Engineer: The target is a DUF4468 domain-containing protein from Acinetobacter modestus: MSNFQKAILICITTLSISACNNPFKNKFEAEFCWAESAKKSEYDVIKQNIDLFAVNAAKKYWTESGLEWTPTETEKVKKMLRYKITNHYVKAVSEDGNSISCGATVNVLINAGTEEKTALSTTSNMVFDLYKSENNTFTTIITENDLIKLKALMNIVSMNDALQNQASEYWNESSKN

The starting minibinder is: MIDAEIYKVKKSLPEKGLEEGKIVFVMQIIIQGRTAALVQFKDDDGDMDFRIISLEEAEELIN

Computed backbone of the complex, before any changes:
Amino acid sequence: MSNFQKAILICITTLSISACNNPFKNKFEAEFCWAESAKKSEYDVIKQNIDLFAVNAAKKYWTESGLEWTPTETEKVKKMLRYKITNHYVKAVSEDGNSISCGATVNVLINAGTEEKTALSTTSNMVFDLYKSENNTFTTIITENDLIKLKALMNIVSMNDALQNQASEYWNESSKN
Amino acid sequence: MIDAEIYKVKKSLPEKGLEEGKIVFVMQIIIQGRTAALVQFKDDDGDMDFRIISLEEAEELIN
Repeated sequence: MSNFQKAILICITTLSISACNNPFKNKFEAEFCWAESAKKSEYDVIKQNIDLFAVNAAKKYWTESGLEWTPTETEKVKKMLRYKITNHYVKAVSEDGNSISCGATVNVLINAGTEEKTALSTTSNMVFDLYKSENNTFTTIITENDLIKLKALMNIVSMNDALQNQASEYWNESSKN
Repeated sequence: MIDAEIYKVKKSLPEKGLEEGKIVFVMQIIIQGRTAALVQFKDDDGDMDFRIISLEEAEELIN
């Protein structure tokens, strides 16, 4: 089994591809959830979705305020975001072995502007579904429910000033006893 | 703790506009160096709104 697992160096498909030296002939194994190719695929899927949602939310707010959006603004938004994925585990392996569900802890950090003092971060458990694809590759999909979690975070990016003000007010009220 | 999920408000926080039965998204955040819960929801006009509350308040809100 261990040698067979080495043969399943899965290529990440639409978001990443692993050029596997061995043909894949069999089922996903539980250890795949912490294989480097799976981890990279998960990171790539998270990054692509969050970058997209954050840019779209910021762009909407920006243009509705009468401002012109340029590629410079897109890059600024992406640079505000950092991602960590840890604590990988197996949630399920399908009976036919053609898919595997891997859970992990996803931490997203947001810096408002260039100063670290306004950092916002979230942590959530997310599940990634990985499916065997043609050409000895696989496709990684974020579940619909977890995608909703990521979209909710992106609303915050566009409204960071209001959020920071409300937090400040909340902490001041709490200190009054 | 609190999993980032969609919840139905079970115990209201009327001063925050969070009424029993309201559908909200709740997540744990760290902001300004402190841990809190963020509650996101659509207001009566359909626009996104949010409230920052303590983790303890959030636990009561959804349980």

Analyst: All structures and binding outcomes here are computed, not measured.

Engineer: The binder's strand 3 residue Q40 touches target A152 and hydrogen-bonds to its backbone. Is Q40V a predicted gain, loss, or wash?

Analyst: A wash. Valine rests against target I156, and that nonpolar contact may offset the lost hydrogen bond. The starting design remains the current lead.

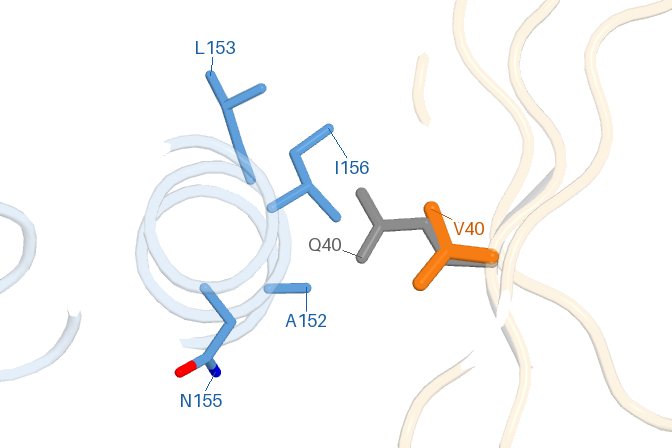
Q40V near target A152, L153, N155 and I156, with the old side chain gray, the new one orange and target residues blue. Each close-up shows one of several predicted models, with close polar atoms joined by dashes; some don't hold up in repeat predictions, and the text doesn't count them.

Engineer: Binder loop residue A4 contacts target K149, and I29 in strand 2 meets target L120. Would A4G/I29K be expected to hold more firmly?

Analyst: No, less firmly. No reliable pose emerges. A charge beside leucine or a floppier loop could be responsible, but the two aren't separated.

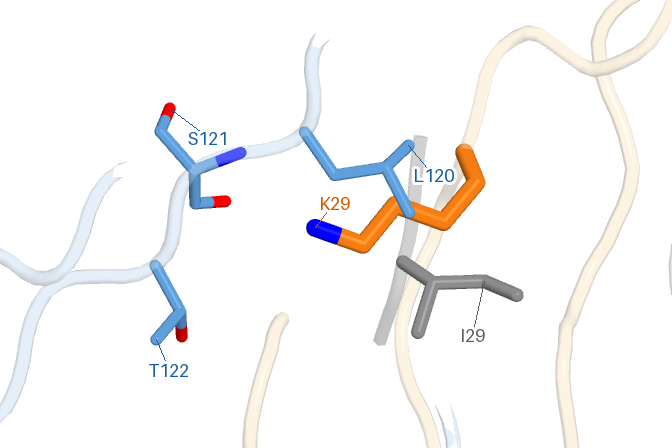
I29K near target L120, S121 and T122.

Engineer: Binder I6 grazes target I148, F25 meets target K149 and A152, Q32 hydrogen-bonds to target Q164 and S168, and Q40 to target A152. Up, down, or flat for predicted binding with I6Y/F25E/Q32R/Q40E?

Analyst: Down. The binder can't be placed with confidence. Three new charges may disrupt the interface, though no single mutation can be blamed.

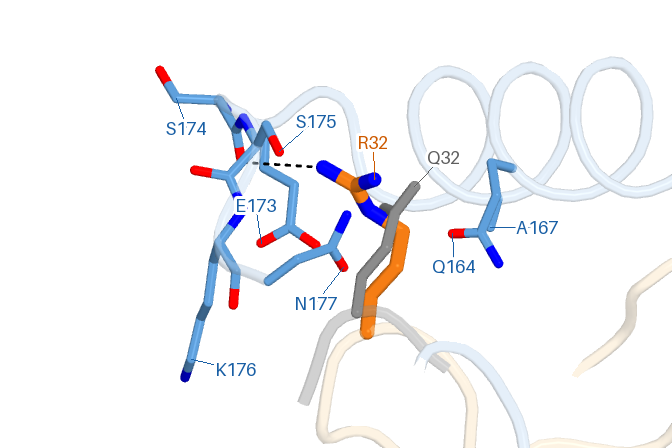
Q32R near target Q164, A167 and E173 through N177.

Engineer: R51, in binder strand 4, only brushes target Q166. Is R51K likely to strengthen predicted binding?

Analyst: Yes, and it becomes the current lead. Lysine also just brushes Q166, while binder A4 and I29 lose their packing, so the contacts don't explain the gain.

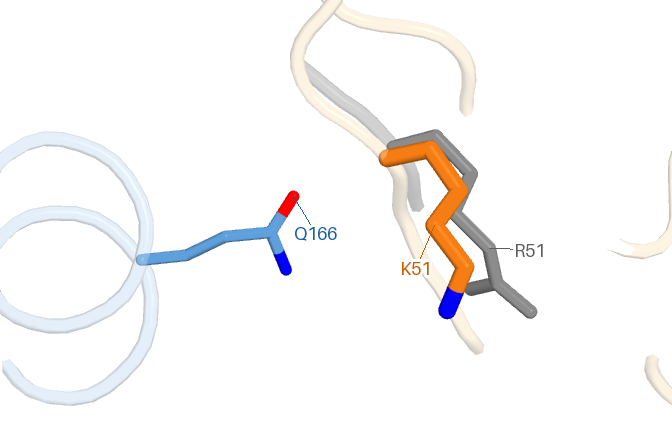
R51K beside target Q166.

Engineer: Binder I30 pairs its backbone with target strand residue S121. Quick check on I30T: computed gain, loss, or wash?

Analyst: A wash, so it isn't kept. Threonine makes the same backbone hydrogen bond, which probably depends little on the side chain.

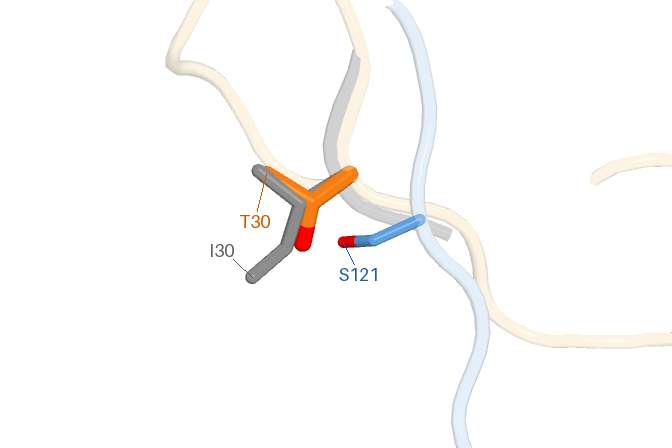
I30T beside target S121.

Engineer: M48, in binder strand 4, hardly reaches target N155. Would M48Q give a firmer modelled hold?

Analyst: No, about as firm as before, and the current lead stands. Glutamine is equally peripheral, which presumably leaves little to gain or lose.

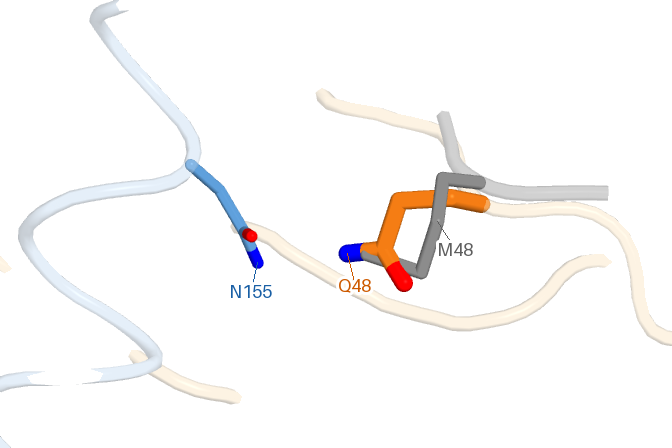
M48Q beside target N155.

Engineer: Binder E5 forms a salt bridge with target K149, and F25 lies against that lysine and target A152. Binder Q28's backbone bonds to target T122, and I53 grazes target Y170. Does E5D/F25R/Q28T/I53E send predicted binding up, down, or leave it flat?

Analyst: Flat, so nothing carries forward. Binder D5 loses steady contact, R25 retains target A152, and T28 and E53 behave like their predecessors. The salt bridge seems dispensable, though the mutations could offset each other.

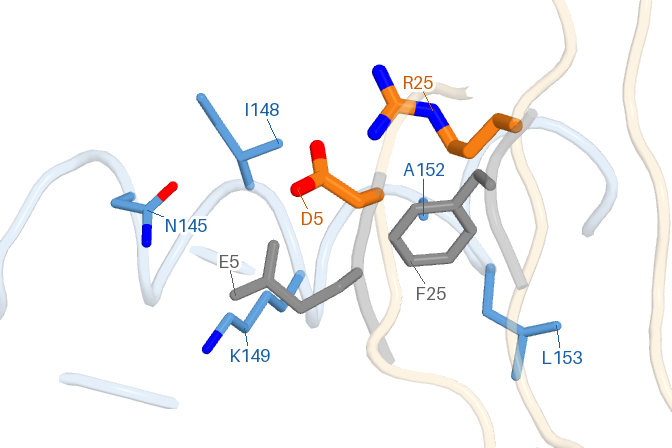
F25R and E5D near target N145, I148, K149, A152 and L153.

Engineer: E5N/M27I/I30T/I31Q changes that salt-bridging glutamate and three binder strand 2 residues. M27 touches target L153 and I156, I30 pairs with target S121, and I31 sits among target L120, L163, Q164 and A167. Is stronger binding expected?

Analyst: Yes, and this is now the current lead. Strand 2 shifts: I27 meets target L120, and T30 pairs with target A119. Binder Q31 hydrogen-bonds to target W171 and the E116 backbone, while binder N5 only skims target K149. The new polar bonds may favor this arrangement, but the credit belongs to the set.

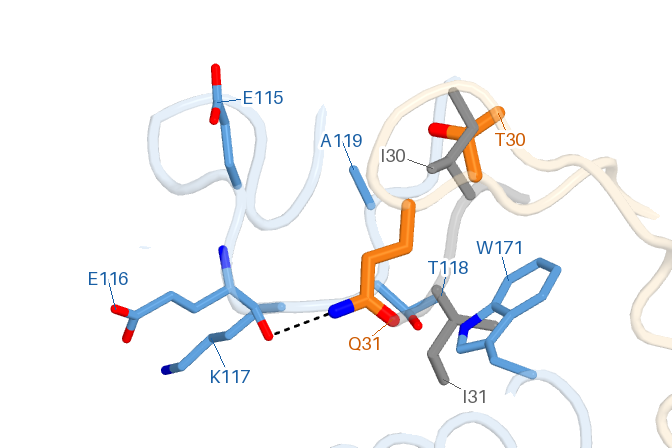
I31Q and I30T near target E116, K117, T118, A119 and W171, with the old binder laid onto the new pose.

Engineer: Besides those bonds, binder Q31 leans on target K117, T118 and W171. Is Q31F a predicted gain, loss, or wash?

Analyst: A large loss. Phenylalanine touches target T118, L120, A167, S168 and W171, but its ring can't make glutamine's hydrogen bonds. Packing alone apparently doesn't replace them.

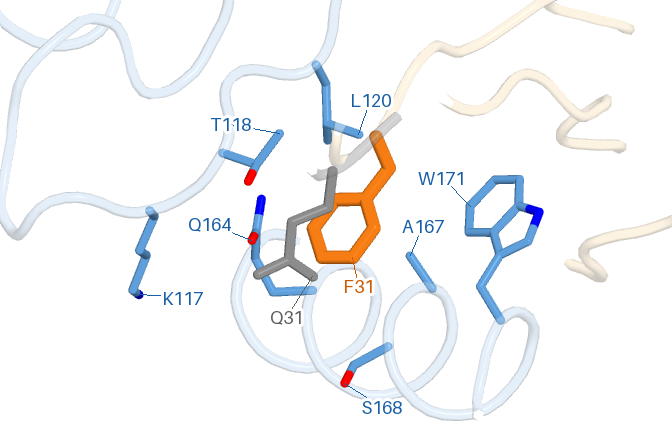
Q31F among target T118, L120, A167, S168 and W171.

Engineer: Binder I29 now nestles against target T118, L120 and W171. Would I29T be expected to grip more firmly?

Analyst: No, far less firmly, and no dependable pose remains. Threonine is branched like isoleucine but smaller and polar, so this spot probably needs hydrophobic bulk. That also fits the earlier mutant containing I29K.

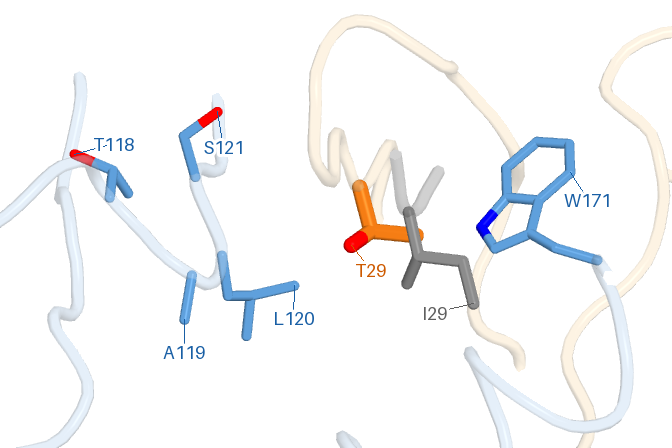
I29T near target T118, L120 and W171.

Engineer: Binder Q31 still bonds to target E116 and W171, while M48 skims target N155 and M159. Up, down, or flat for computed binding with Q31R/M48Q?

Analyst: Up, and both enter the current lead. Binder R31 lies against target T118 and W171 and hydrogen-bonds to target Q164 and S168. Binder Q48 settles on target N155, and R34 gains a salt bridge to target E173. Arginine's long stem and polar tip plausibly help, although M48Q's neutral result alone comes from a different background.

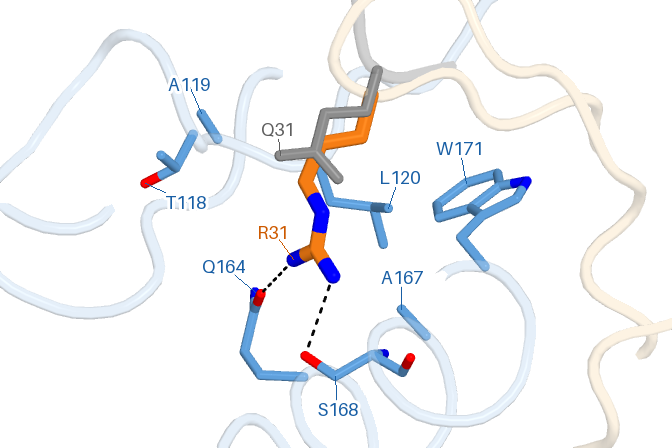
Q31R near target T118, Q164, S168 and W171, with the old binder laid onto the new pose.

Engineer: Binder Q40 bonds to the target's A152 backbone and touches its I156. Is Q40L likely to improve predicted binding?

Analyst: Yes, and it joins the current lead. Leucine gives up the hydrogen bond but stays against I156, suggesting that this helix surface suits a nonpolar partner. Valine's neutral result may reflect its shorter reach or the earlier background.

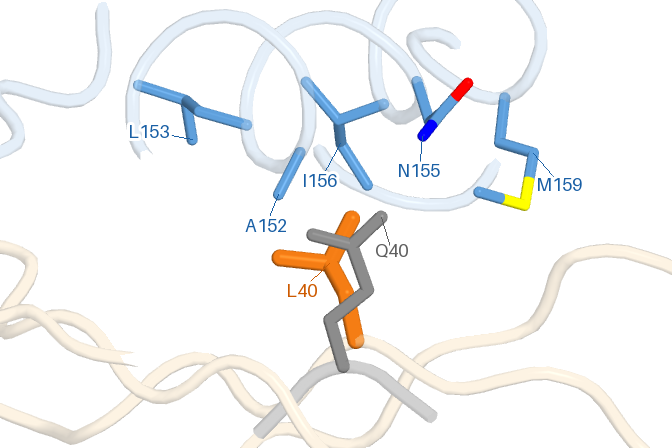
Q40L near target A152, I156 and M159.

Engineer: Binder D3 has no stable contact, T30 now pairs with target S121, and L40 meets target I156. Binder R31 bonds to target T118, Q164 and S168 and forms a salt bridge with target E173. Is D3N/T30I/R31I/L40M a modelled gain, loss, or wash?

Analyst: A large loss. Binder N3 stays free, I30 keeps the pairing, and M40 touches target L153, N155 and I156. Binder I31 sits among target L120, L163, Q164 and A167 without arginine's polar links. Losing those is a plausible cause, given Q31F, but it isn't isolated.

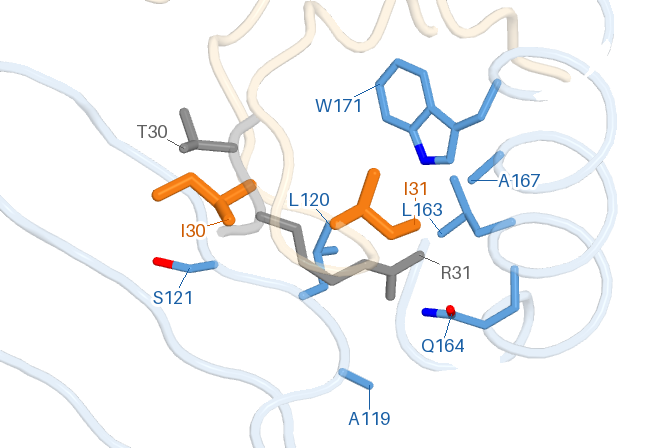
R31I and T30I near target L120, S121, L163, Q164 and A167.

Engineer: Binder A4 now rests on target S124. Would A4E be predicted to hold more firmly?

Analyst: No, less firmly. Glutamate leaves S124 and only grazes target K149, with no salt bridge. A small side chain may fit better here.

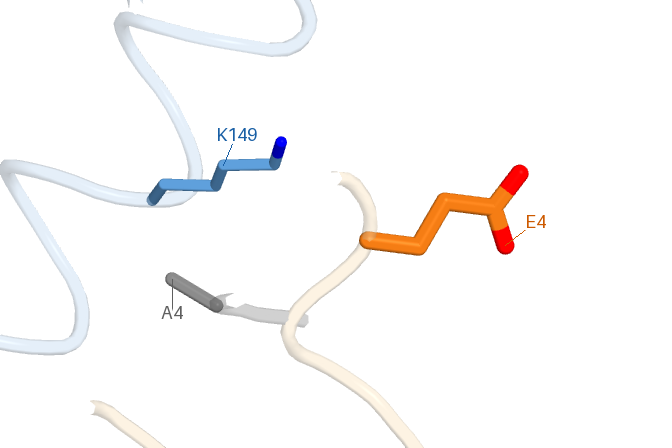
A4E near target K149, with the old binder laid onto the new pose.

Engineer: I52, in binder strand 4, lies against target helix residues Q166, A167 and Y170. Up, down, or flat for expected binding with I52N?

Analyst: Sharply down. The binder's placement becomes uncertain. Polar asparagine is probably a poor substitute for isoleucine against the alanine and the tyrosine ring.

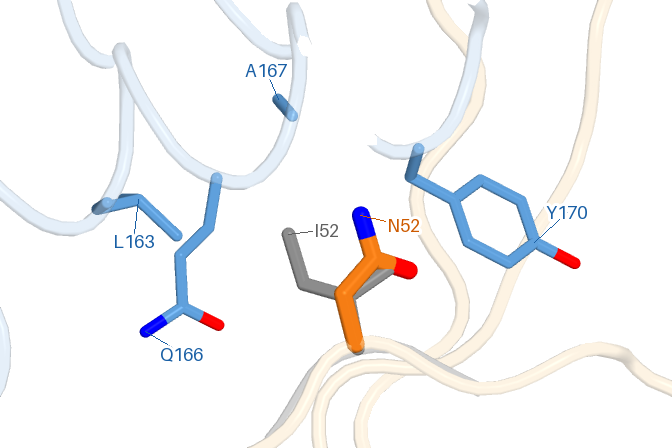
I52N near target L163, Q166, A167 and Y170, with the mutant laid onto the earlier design's pose.

Engineer: Back to binder A4, on target S124: is A4H likely to strengthen computed binding?

Analyst: No, it probably weakens it. Histidine only skims target T122, T123 and S124, and binder Q28 loses its backbone pairing with target T123. As with glutamate, size may be the problem, here disturbing the neighboring strands.

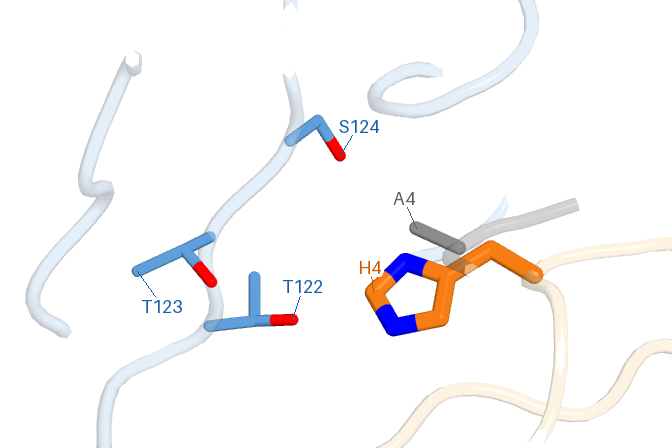
A4H near target T122, T123 and S124.

Engineer: Binder R34, in strand 3, touches target W171 and forms a salt bridge with target E173. Binder F50, in strand 4, covers target I156, M159, A162, L163 and Q166. Is R34L/F50M a predicted gain, loss, or wash?

Analyst: A loss. Leucine keeps target W171, but both binder salt bridges to target E173 disappear, and methionine doesn't reach target I156. Lost charge pairing or reduced packing could each account for it.

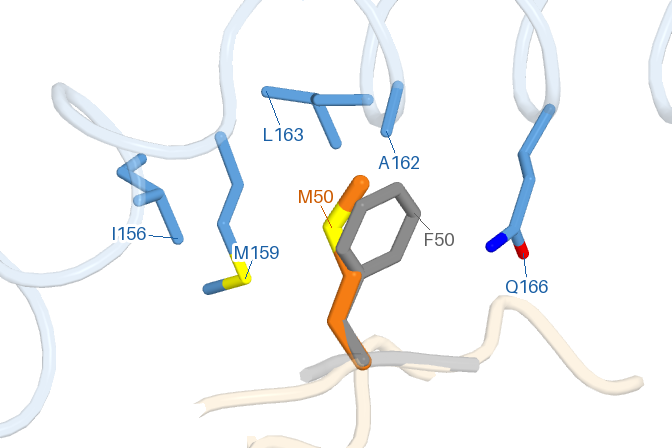
F50M near target I156, M159, A162, L163 and Q166.

Engineer: Binder loop residue S54 hydrogen-bonds through its backbone to target Y170. Would S54G give a firmer predicted hold?

Analyst: No, about the same, so serine stays. Glycine preserves the backbone bond, suggesting that the side chain adds little.

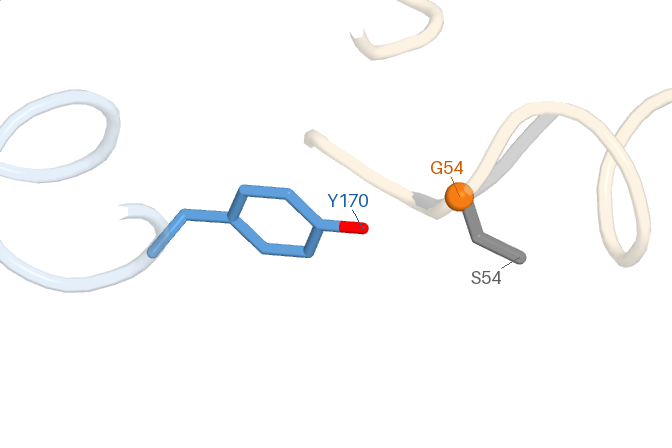
S54G beside target Y170.

Engineer: Which design comes out best overall?

Analyst: The one carrying E5N/M27I/I30T/I31R/Q40L/M48Q/R51K, with a confidently modelled interface and far better predicted binding than the start: MIDANIYKVKKSLPEKGLEEGKIVFVIQITRQGRTAALVLFKDDDGDQDFKIISLEEAEELIN

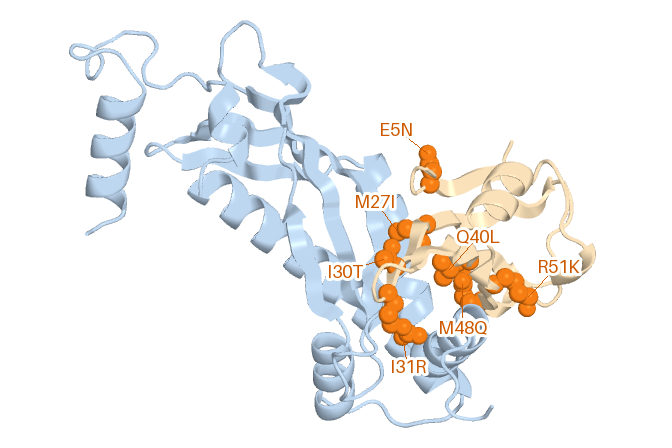
The final complex, with the target pale blue, the binder pale orange and side chains that differ from the start as orange spheres.

Engineer: What does this target want from a binder?

Analyst: The predictions favor a sheet that pairs with the target's strand and lays nonpolar side chains against its helical surface. Binder Q28 and T30 supply the backbone pairing, with target T123 and S121. Binder I29 near target W171, and I52 against target A167 and Y170, have the clearest need for hydrophobic bulk. Leucine is favored at binder position 40, facing target I156. Binder F50 covers the adjoining helix, though its contribution isn't isolated.

At binder position 31, they favor a long hydrogen-bonding side chain, with arginine reaching target Q164 and S168 and joining binder R34 at target E173. They disfavor purely nonpolar residues at 31, polar ones at 29 and 52, and bulky replacements for A4. Binder positions 30 and 54, which bond through the backbone, appear more forgiving.